Antibody Fv designs against a PDZ domain of human MAGI2

The target is a PDZ domain of human membrane-associated guanylate kinase, WW and PDZ domain-containing protein 2 (MAGI2).

Target sequence: STTLKKSNMGFGFTIIGGDEPDEFLQVKSVIPDGPAAQDGKMETGDVIVYINEVCVLGHTHADVVKLFQSVPIGQSVNLVLCRGY

Starting Fv, with heavy and light chains each numbered sequentially: VH: QVQLQESGAELMKPGASVKLSCKTSGYTFTSANMEWLKQRPGHGLEWVGEIITRSGITKYNEKFKGRATFTADTSSNMAYMQLSSLTTEDSAIYYCARDGTKEPLGMDYWGQGTSVTVSS VL: DIVMTQSPSSLSVSAGEKVTLSCKSSQSLYSFLVEKNLLAWYQQKPGQAPKLLIYGASTRYSGVPDRFTGSGSGTDFTLTISSVQAEDLAVYYCQNPLYPPETFGAGTKLELK

Structure prediction before any mutation:
């Protein structure tokens, strides 16, 4: 679990996946010097499971992008991540 | 091939309710969200809202909140929009459209449109 | 609400000419999450539903001819048709596909002489 505060450059990570029903959304990269990097908990390949108590497994790429985009700058989100083998 | 087939034209009186349908084929219904749009001459395209077909979660444009209701039936691959308390301002062509299944995104397949006419 | 402003409202050109259509949003459409500007362009021919041309500001949708090019970033976007064909007669719309309510520009009508 981690809490990230949105900056004017976003949360400091990018995502991939969620294009097919069986495909999870995963962290693609962690941007140097951004909120996620400064927090230090997020890694490439992490599966995004919860955004603020909403389970996003089974949600589409577009849904998750819209969820993150709607967060105002300066507001925090709680993320639950899963790291597989 | 992906197809969205909308229900036929509707002639309605003010104060009534109408339920429009959108039958989908050619793709996994729950792999994409369904969008509803309104088009009137002089007013362009206007987003009514969307339904996440996998979960049933809905989002509405505030202009239509309380009057528009979206549902989806995954067993029949059908999406529905009900619009209540109709006025002449609701006369328009209404589209269903699939929000794309790939990275970001636009509505890649549209129904043919349903004409709704509301007159006294 | 994000306002999408398109210009010109209409134009008339000869086949083979290059045309450039403008779309401006009242707020940036750039997403740091996907590292893209999330703007879509649609073509609507008379009597038909809109068809997706461009997504992510610059990515051509499958089957769209190479003569259509999307460009721009932030709040300023363009659609360029490098050599207009007779079948390109349509109204062209840009769209904010993310920030609710999702919004469209008023359209640019392209006519051929």
């Amino acid at each position: 679990s981690t809490t990230l505060k949105k900056s004017n450059m976003g949360f400091g990570f990018t995502i991939i996946g969620g294009d097919e029903p069986d495909e999870f959304l995963q962290v693609k990269s962690v941007i140097p010097d951004g909120p996620a990097a400064q927090d230090g908990k997020m890694e490439t390949g992490d599966v995004i499971v919860y955004i603020n108590e909403v389970c996003v497994l089974g949600h589409t790429h577009a849904d998750v992008v819209k969820l993150f985009q709607s967060v105002p700058i300066g507001q925090s989100v709680n993320l639950v991540l899963c790291r597989g083998y | 091939q992906v197809q969205l087939q909308e229900s036929g034209a509707e002639l309605m009186k003010p104060g009534a309710s109408v339920k429009l349908s959108c039958k989908t084929s050619g793709y996994t219904f729950t792999s994409a969200n369904m969008e509803w749009l309104k088009q009137r001459p002089g007013h362009g395209l206007e987003w009514v809202g969307e339904i996440i077909t996998r979960s049933g979660i809905t989002k509405y444009n505030e202009k239509f909140k309380g009057r528009a209701t979206f549902t989806a039936d995954t067993s029949s691959n059908m999406a529905y929009m009900q619009l209540s308390s109709l006025t002449t301002e609701d006369s328009a062509i209404y589209y269903c459209a699939r929000d794309g299944t790939k990275e970001p995104l636009g509505m890649d397949y549209w129904g043919q449109g349903t004409s709704v006419t509301v007159s006294s | 609400d994000i306002v999408m402003t398109q210009s010109p409202s209409s134009l008339s050109v000869s086949a083979g000419e290059k045309v450039t259509l403008s779309c401006k949003s009242s707020q940036s459409l750039y997403s740091f999450l996907v590292e893209k500007n999330l703007l879509a362009w649609y073509q609507q021919k008379p009597g038909q539903a809109p068809k997706l041309l461009i997504y992510g500001a610059s990515t051509r949708y499958s089957g769209v001819p190479d003569r259509f090019t999307g460009s721009g970033s932030g709040t300023d976007f363009t659609l360029t048709i490098s050599s207009v064909q007779a079948e390109d007669l349509a109204v062209y719309y840009c769209q904010n596909p993310l920030y609710p309510p999702e919004t469209f520009g008023a359209g640019t009508k392209l006519e051929l002489k």

All structures and outcomes here are computed predictions, and none has been checked by experiment.

Round 1 makes the replacement heavy N33Y, which is predicted to strongly destabilize the complex relative to the starting design, the initial reference. In CDR-H1, N33 only grazes target T60 and D63, and the tyrosine variant cannot be placed on the target with confidence. A large, rigid ring may not fit so close to the helix carrying D63. The replacement is dropped.

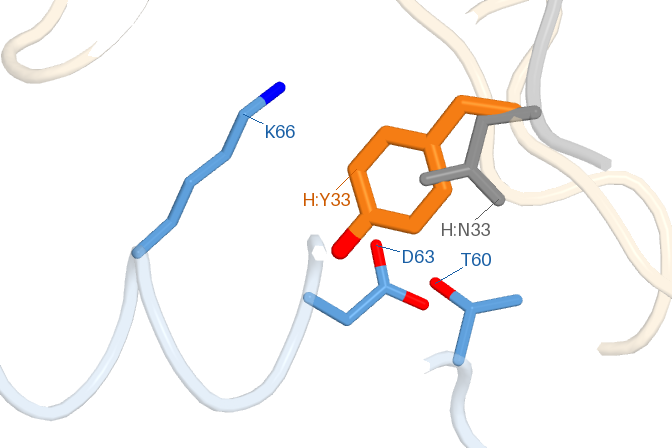
Heavy N33Y overlaid on the reference pose near target T60, D63 and K66, with the old side chain gray, the new one orange and target residues blue. Here and below, any dashes link polar atoms that lie close in one sampled model; a bond that most other predictions lack is treated as absent in the text.

Round 2 combines heavy S31P, R54H and P104L, and the set is expected to hurt badly. In the reference, heavy S31 rests against target P21, while R54 in CDR-H2 lies against P21 and G58 and hydrogen-bonds to the G58 backbone. Heavy P104 has no lasting contact. The variant has no reliable pose. Adding one proline and removing another could reshape both loops, but no single replacement can be blamed.

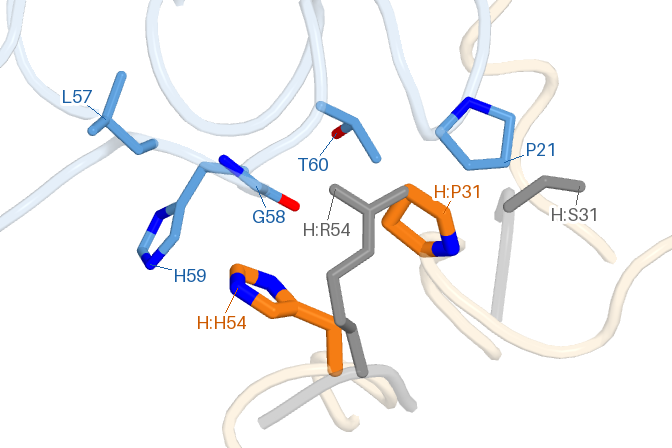
Heavy R54H and S31P overlaid on the reference pose near target P21, G58 and H59.

In round 3, heavy S31R, heavy T101V and light Y30S are together computed to be unfavorable. Arginine puts a long, charged side chain where serine meets target P21. Heavy T101 and light Y30 merely brush target D19 and Q69, respectively. The variant's placement is uncertain, so the cause stays open and the reference stands.

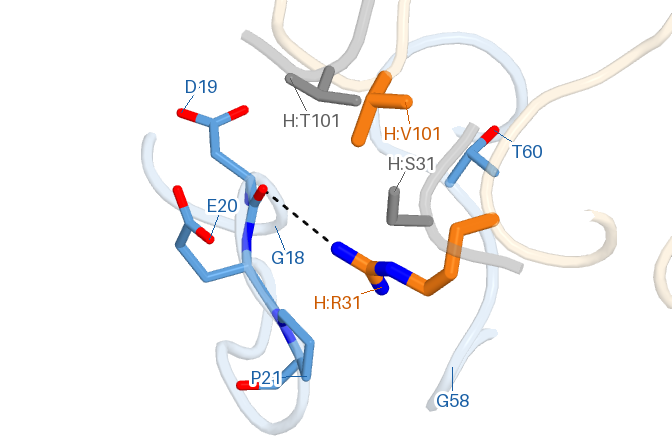
Heavy S31R and T101V with target D19, E20, P21 and G58.

Round 4 tries heavy S31T, N33S and R54G, a combination predicted to be highly deleterious. The first two are modest changes near target P21 and T60. Glycine removes the side chain that reaches target P21 and G58 and makes the CDR-H2 backbone more flexible. Either effect could matter, though no dependable model of the complex emerges to show it.

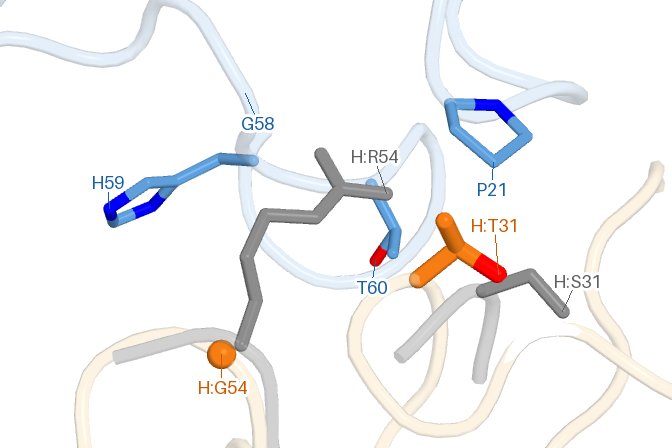
Heavy R54G and S31T overlaid on the reference pose near target P21, G58, H59 and T60.

Round 5 brings in light F32I, V34Y and P97Q, which are predicted to be very harmful. In CDR-L1, F32 covers target N8, M9 and G10, and V34 sits at the edge of target I15, H61 and V65. Light P97 in CDR-L3 just reaches target K66. The new contacts are unresolved. Tyrosine could crowd the neighboring light L33, which nestles among target F13, I15, V65 and F68, but the round does not isolate it.

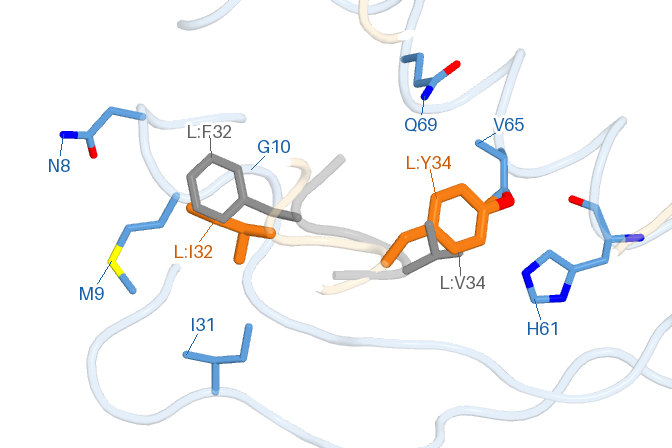
Light F32I and V34Y with target N8, M9, G10, H61 and V65.

Round 6 tests light Y30N alone, and it is predicted to destabilize the complex severely. Y30 has only a glancing contact with target Q69, too little to explain the loss, and the asparagine variant finds no convincing pose. The ring may help hold CDR-L1 in shape. The reference keeps its tyrosine.

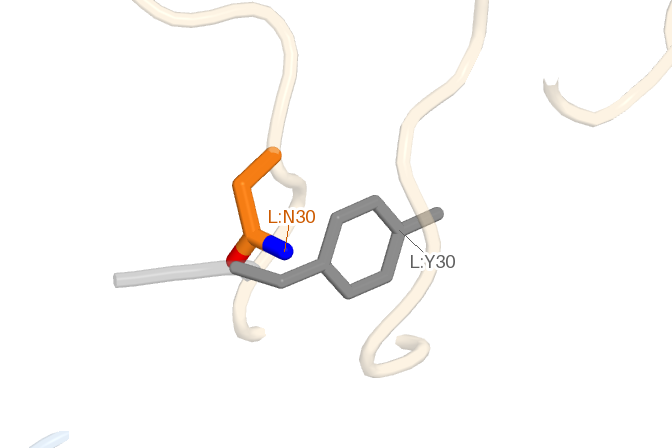
Light Y30N, with no target residue near enough to be drawn.

In round 7, light P97Q on its own is expected to hurt. Proline hardly meets target K66, and the glutamine variant cannot be positioned reliably, so the contacts give no explanation. One possibility is that this part of CDR-L3 prefers a nonpolar side chain. The replacement may account for some of the loss in round 5.

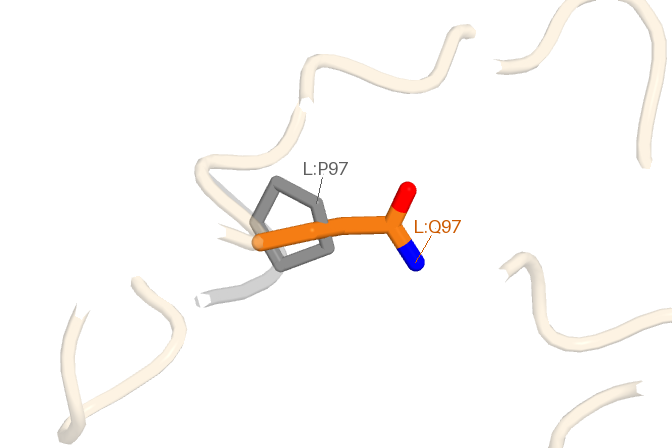
Light P97Q overlaid on the reference pose, with no target residue close enough to show.

Round 8 joins heavy A32S to light F32G and E35L, and the result is computed to be strongly unfavorable. Heavy A32 makes no persistent contact. Glycine strips away the ring over target N8 to G10, and leucine removes the charge from a side chain resting on target T14. With no trustworthy pose for the variant, a weakened CDR-L1 surface is only a plausible reading.

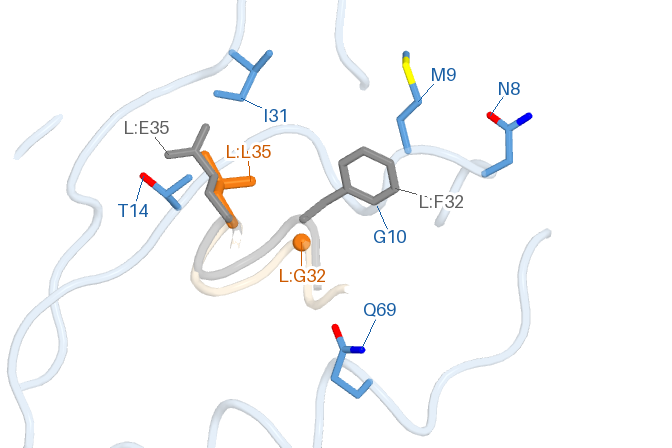
Light E35L and F32G overlaid on the reference pose near target N8, M9, G10 and T14.

Round 9 tries light F32S, E35L and Y99T, together predicted to be deleterious. The same CDR-L1 contacts are at stake, and threonine is probably too short to copy Y99, which leans on target Q69 and hydrogen-bonds to it. The bound arrangement is again unclear and the losses cannot be separated. The starting design remains the reference.

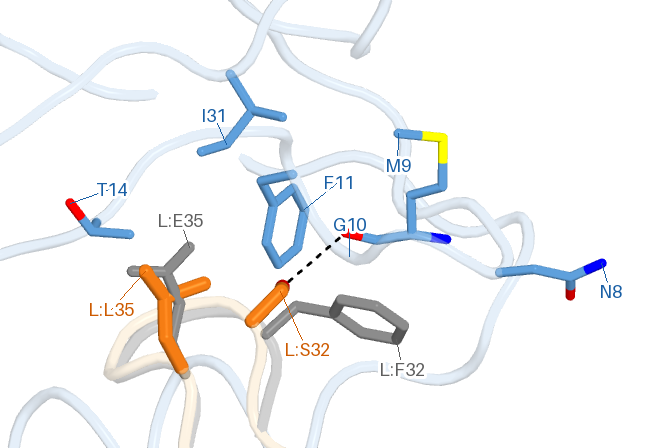
Light F32S and E35L with target N8, M9, G10 and T14.

Round 10 combines heavy E50Y, heavy P104R and light P97L, and the set is predicted to stabilize the complex. In CDR-H2, E50 forms a salt bridge with target K66, whereas Y50 packs against that lysine, whose long hydrocarbon stem suits an aromatic ring. Neither heavy R104 nor light L97 holds a steady contact.

The pose also shifts. Heavy N33, I52 and R54 gain packing on target K66, L67 and H59, respectively, while heavy S31 leaves target P21, light F32 leaves N8 and light Y99 stops packing on Q69. The gain may come from a closer fit along the K66 helix, though this round cannot divide the credit. All three replacements enter the new reference.

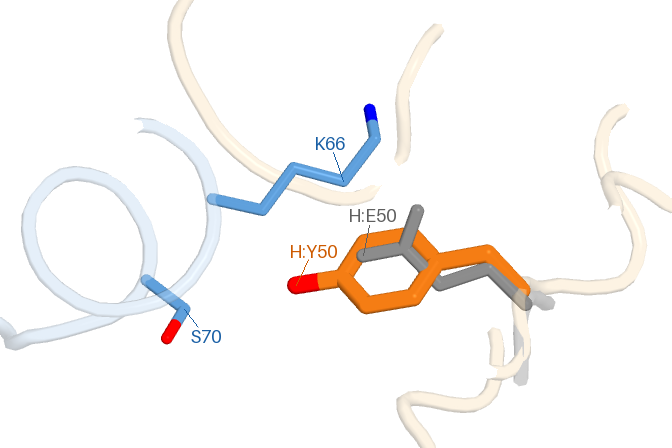
Heavy E50Y with target K66 and S70, the old binder overlaid on the new pose.

In round 11, heavy S31V, heavy K102P and light S31G are expected to hurt considerably. Heavy S31 now only skims target T60, and heavy K102 in CDR-H3 lies loosely by target D19, E20 and H61. The variant, which yields no credible pose, gives up a positive charge near that acidic pair and the light serine that hydrogen-bonds to target Q69. Proline and glycine could also disturb their loops. None is kept.

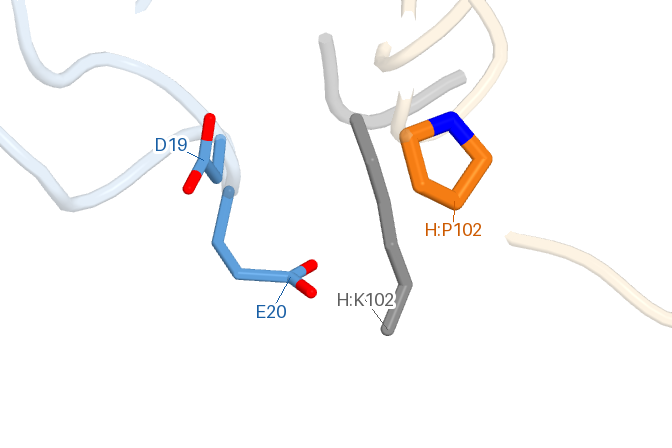
Heavy K102P overlaid on the reference pose beside target D19 and E20.

Round 12 makes heavy N33Y, heavy K102F and light E102V, which are predicted to be severely harmful. Heavy N33 now packs on target K66, and light E102 forms a salt bridge with it. Valine cannot supply that charge, and phenylalanine is a poor match for target D19 and E20. The variant's contacts cannot be determined, and since N33Y was damaging alone in round 1, the other two need not be responsible.

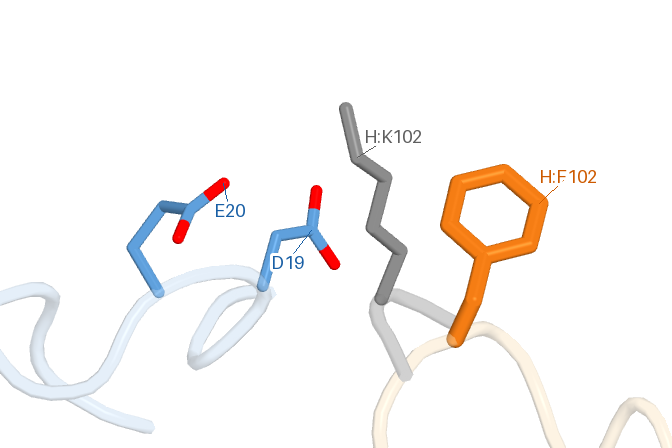
Heavy K102F overlaid on the reference pose beside target D19 and E20.

Round 13 introduces light L98Q, and it is predicted to be beneficial. In the current pose, this CDR-L3 leucine makes only marginal contact with target Q69. Glutamine hydrogen-bonds to it, which probably explains the gain, since two amides can pair where a hydrocarbon offers no polar partner. Light P100 also moves its packing from target S70 to Q69. This variant becomes the reference.

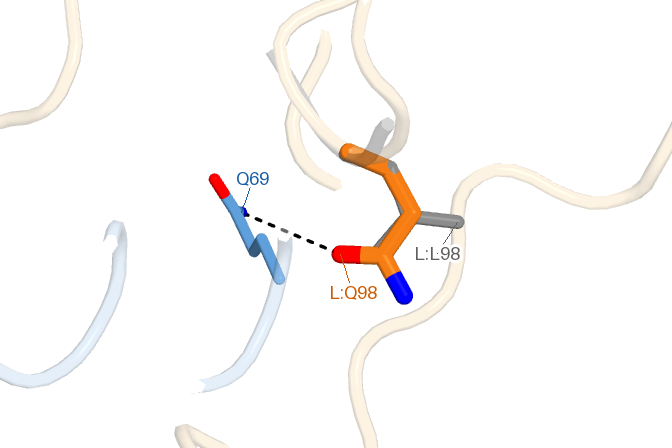
Light L98Q with target Q69.

In round 14, heavy K102N is computed to be unfavorable. Lysine lightly touches target D19 and E20, while asparagine reaches only D19, and faintly. Charges attract even without tight packing, so the shorter, neutral side chain likely loses a useful pull toward this acidic loop. Lysine stays.

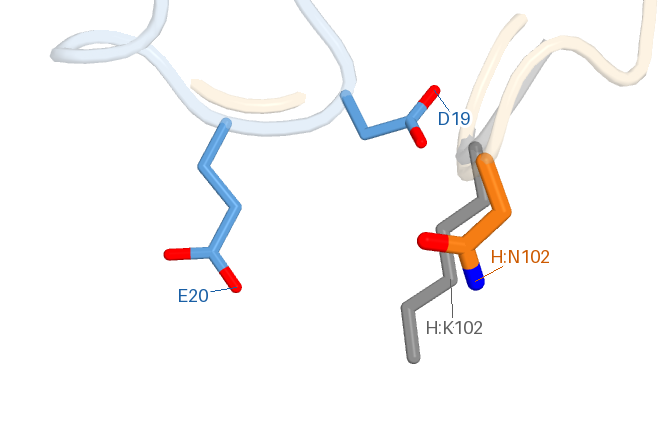
Heavy K102N with target D19 and E20.

Round 15 tests light F32Y, which is predicted to be neutral. Both rings pack on target M9 and I31. The aromatic surface appears to do the work against these nonpolar residues, with the added hydroxyl making no evident difference. The reference retains phenylalanine.

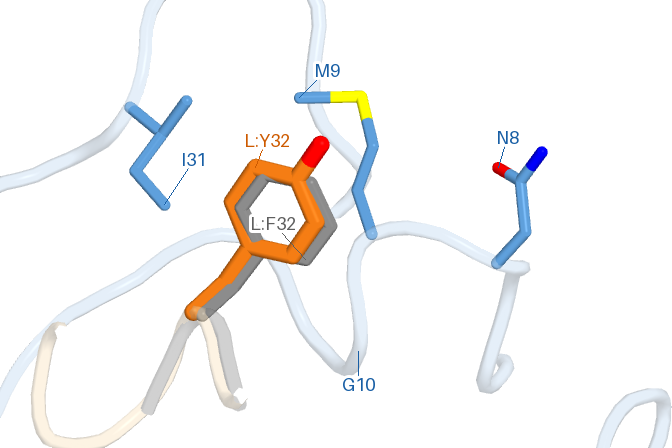
Light F32Y with target N8, M9, G10 and I31.

Round 16 tries heavy R54V, and it is predicted to be harmless, though no improvement. Arginine contacts target P21, G58 and H59 and hydrogen-bonds to the G58 backbone, while valine keeps only the packing on H59. The extra contacts seem to add little in this pose, perhaps because ordering a flexible arginine has its own cost. This also cautions against blaming position 54 for rounds 2 and 4. Arginine is retained.

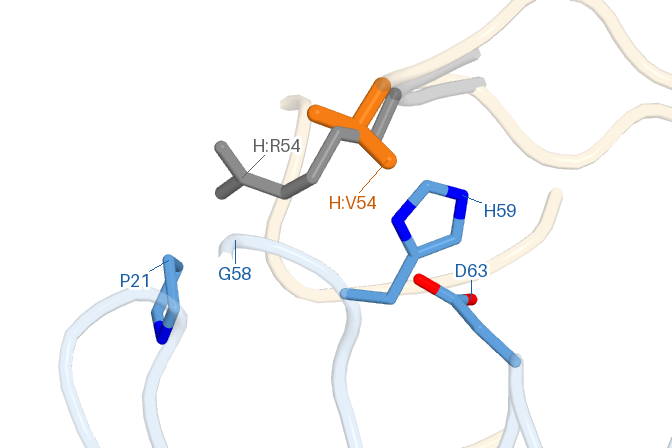
Heavy R54V with target P21, G58, H59 and D63.

Round 17 restores the original glutamate with heavy Y50E, which is predicted to destabilize the complex. Glutamate still packs on target K66 and regains the salt bridge, and heavy K102 gains packing on target D19. However, heavy N33 loses its contact with K66 and light Q98 loses its hydrogen bond to Q69. With other acidic binder residues already around K66, a ring that supports the surrounding fit may be worth more than another charge. This single reversal supports a role for tyrosine in the gain of round 10, and Y50 stays.

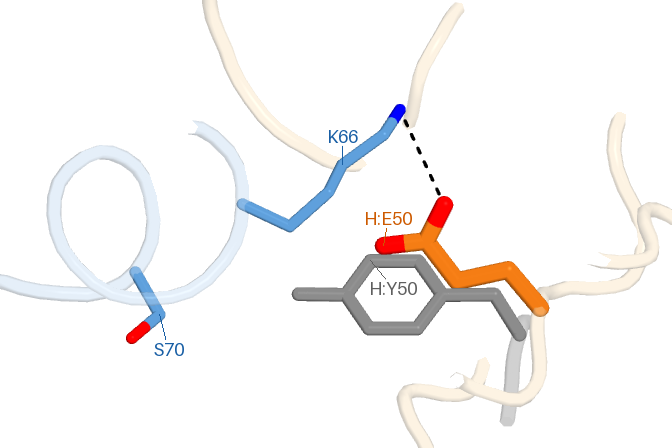
Heavy Y50E with target K66 and S70.

Round 18 makes heavy N33I, which is expected to help. Asparagine packs on target K66, and isoleucine extends that packing to A62. Light V34 also settles against target I15. A compact hydrophobic side chain seems to suit the alanine methyl and the lysine stem, without the bulk of the tyrosine tried earlier. The replacement is carried forward.

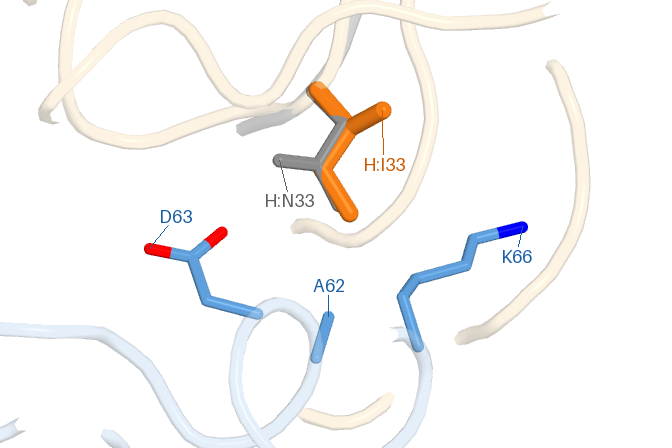
Heavy N33I with target A62, D63 and K66.

The round 18 design is the best overall. It carries heavy N33I, E50Y and P104R with light P97L and L98Q, has a confidently modelled interface, and is predicted to form a much more stable complex than the starting design.

Final Fv: VH: QVQLQESGAELMKPGASVKLSCKTSGYTFTSAIMEWLKQRPGHGLEWVGYIITRSGITKYNEKFKGRATFTADTSSNMAYMQLSSLTTEDSAIYYCARDGTKERLGMDYWGQGTSVTVSS VL: DIVMTQSPSSLSVSAGEKVTLSCKSSQSLYSFLVEKNLLAWYQQKPGQAPKLLIYGASTRYSGVPDRFTGSGSGTDFTLTISSVQAEDLAVYYCQNLQYPPETFGAGTKLELK

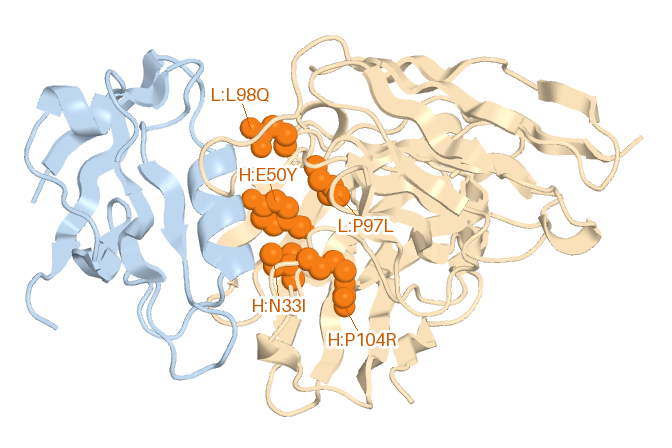
The final complex, with the target pale blue, the binder pale orange and the side chains that differ from the start as orange spheres.

The predictions favor a binder that surrounds target K66 with both charge and packing. Heavy E35, heavy D99 and light E102 supply salt bridges, while a compact hydrophobe at heavy 33 and tyrosine at heavy 50 lie against the lysine, the tyrosine also hydrogen-bonding to its backbone. Heavy I52, I57 and L105 add nonpolar cover along the same helix. Target Q69 favors a polar partner such as glutamine at light 98, and the acidic D19 and E20 loop favors lysine at heavy 102, which forms a salt bridge with E20 in the final model.

On CDR-L1, the models place L33 among target F13, I15, V65 and F68, with a backbone hydrogen bond to I15, although no round varies it. Light E35 pairs with target K28, and either phenylalanine or tyrosine at light 32 serves against target M9 and I31. Heavy 54 accepts arginine or valine. The predictions argue against tyrosine at heavy 33, glutamate at heavy 50 in the later pose, and asparagine at heavy 102. In the starting design they also disfavor asparagine at light 30 and glutamine at light 97, so a position with little target contact is not necessarily free to change.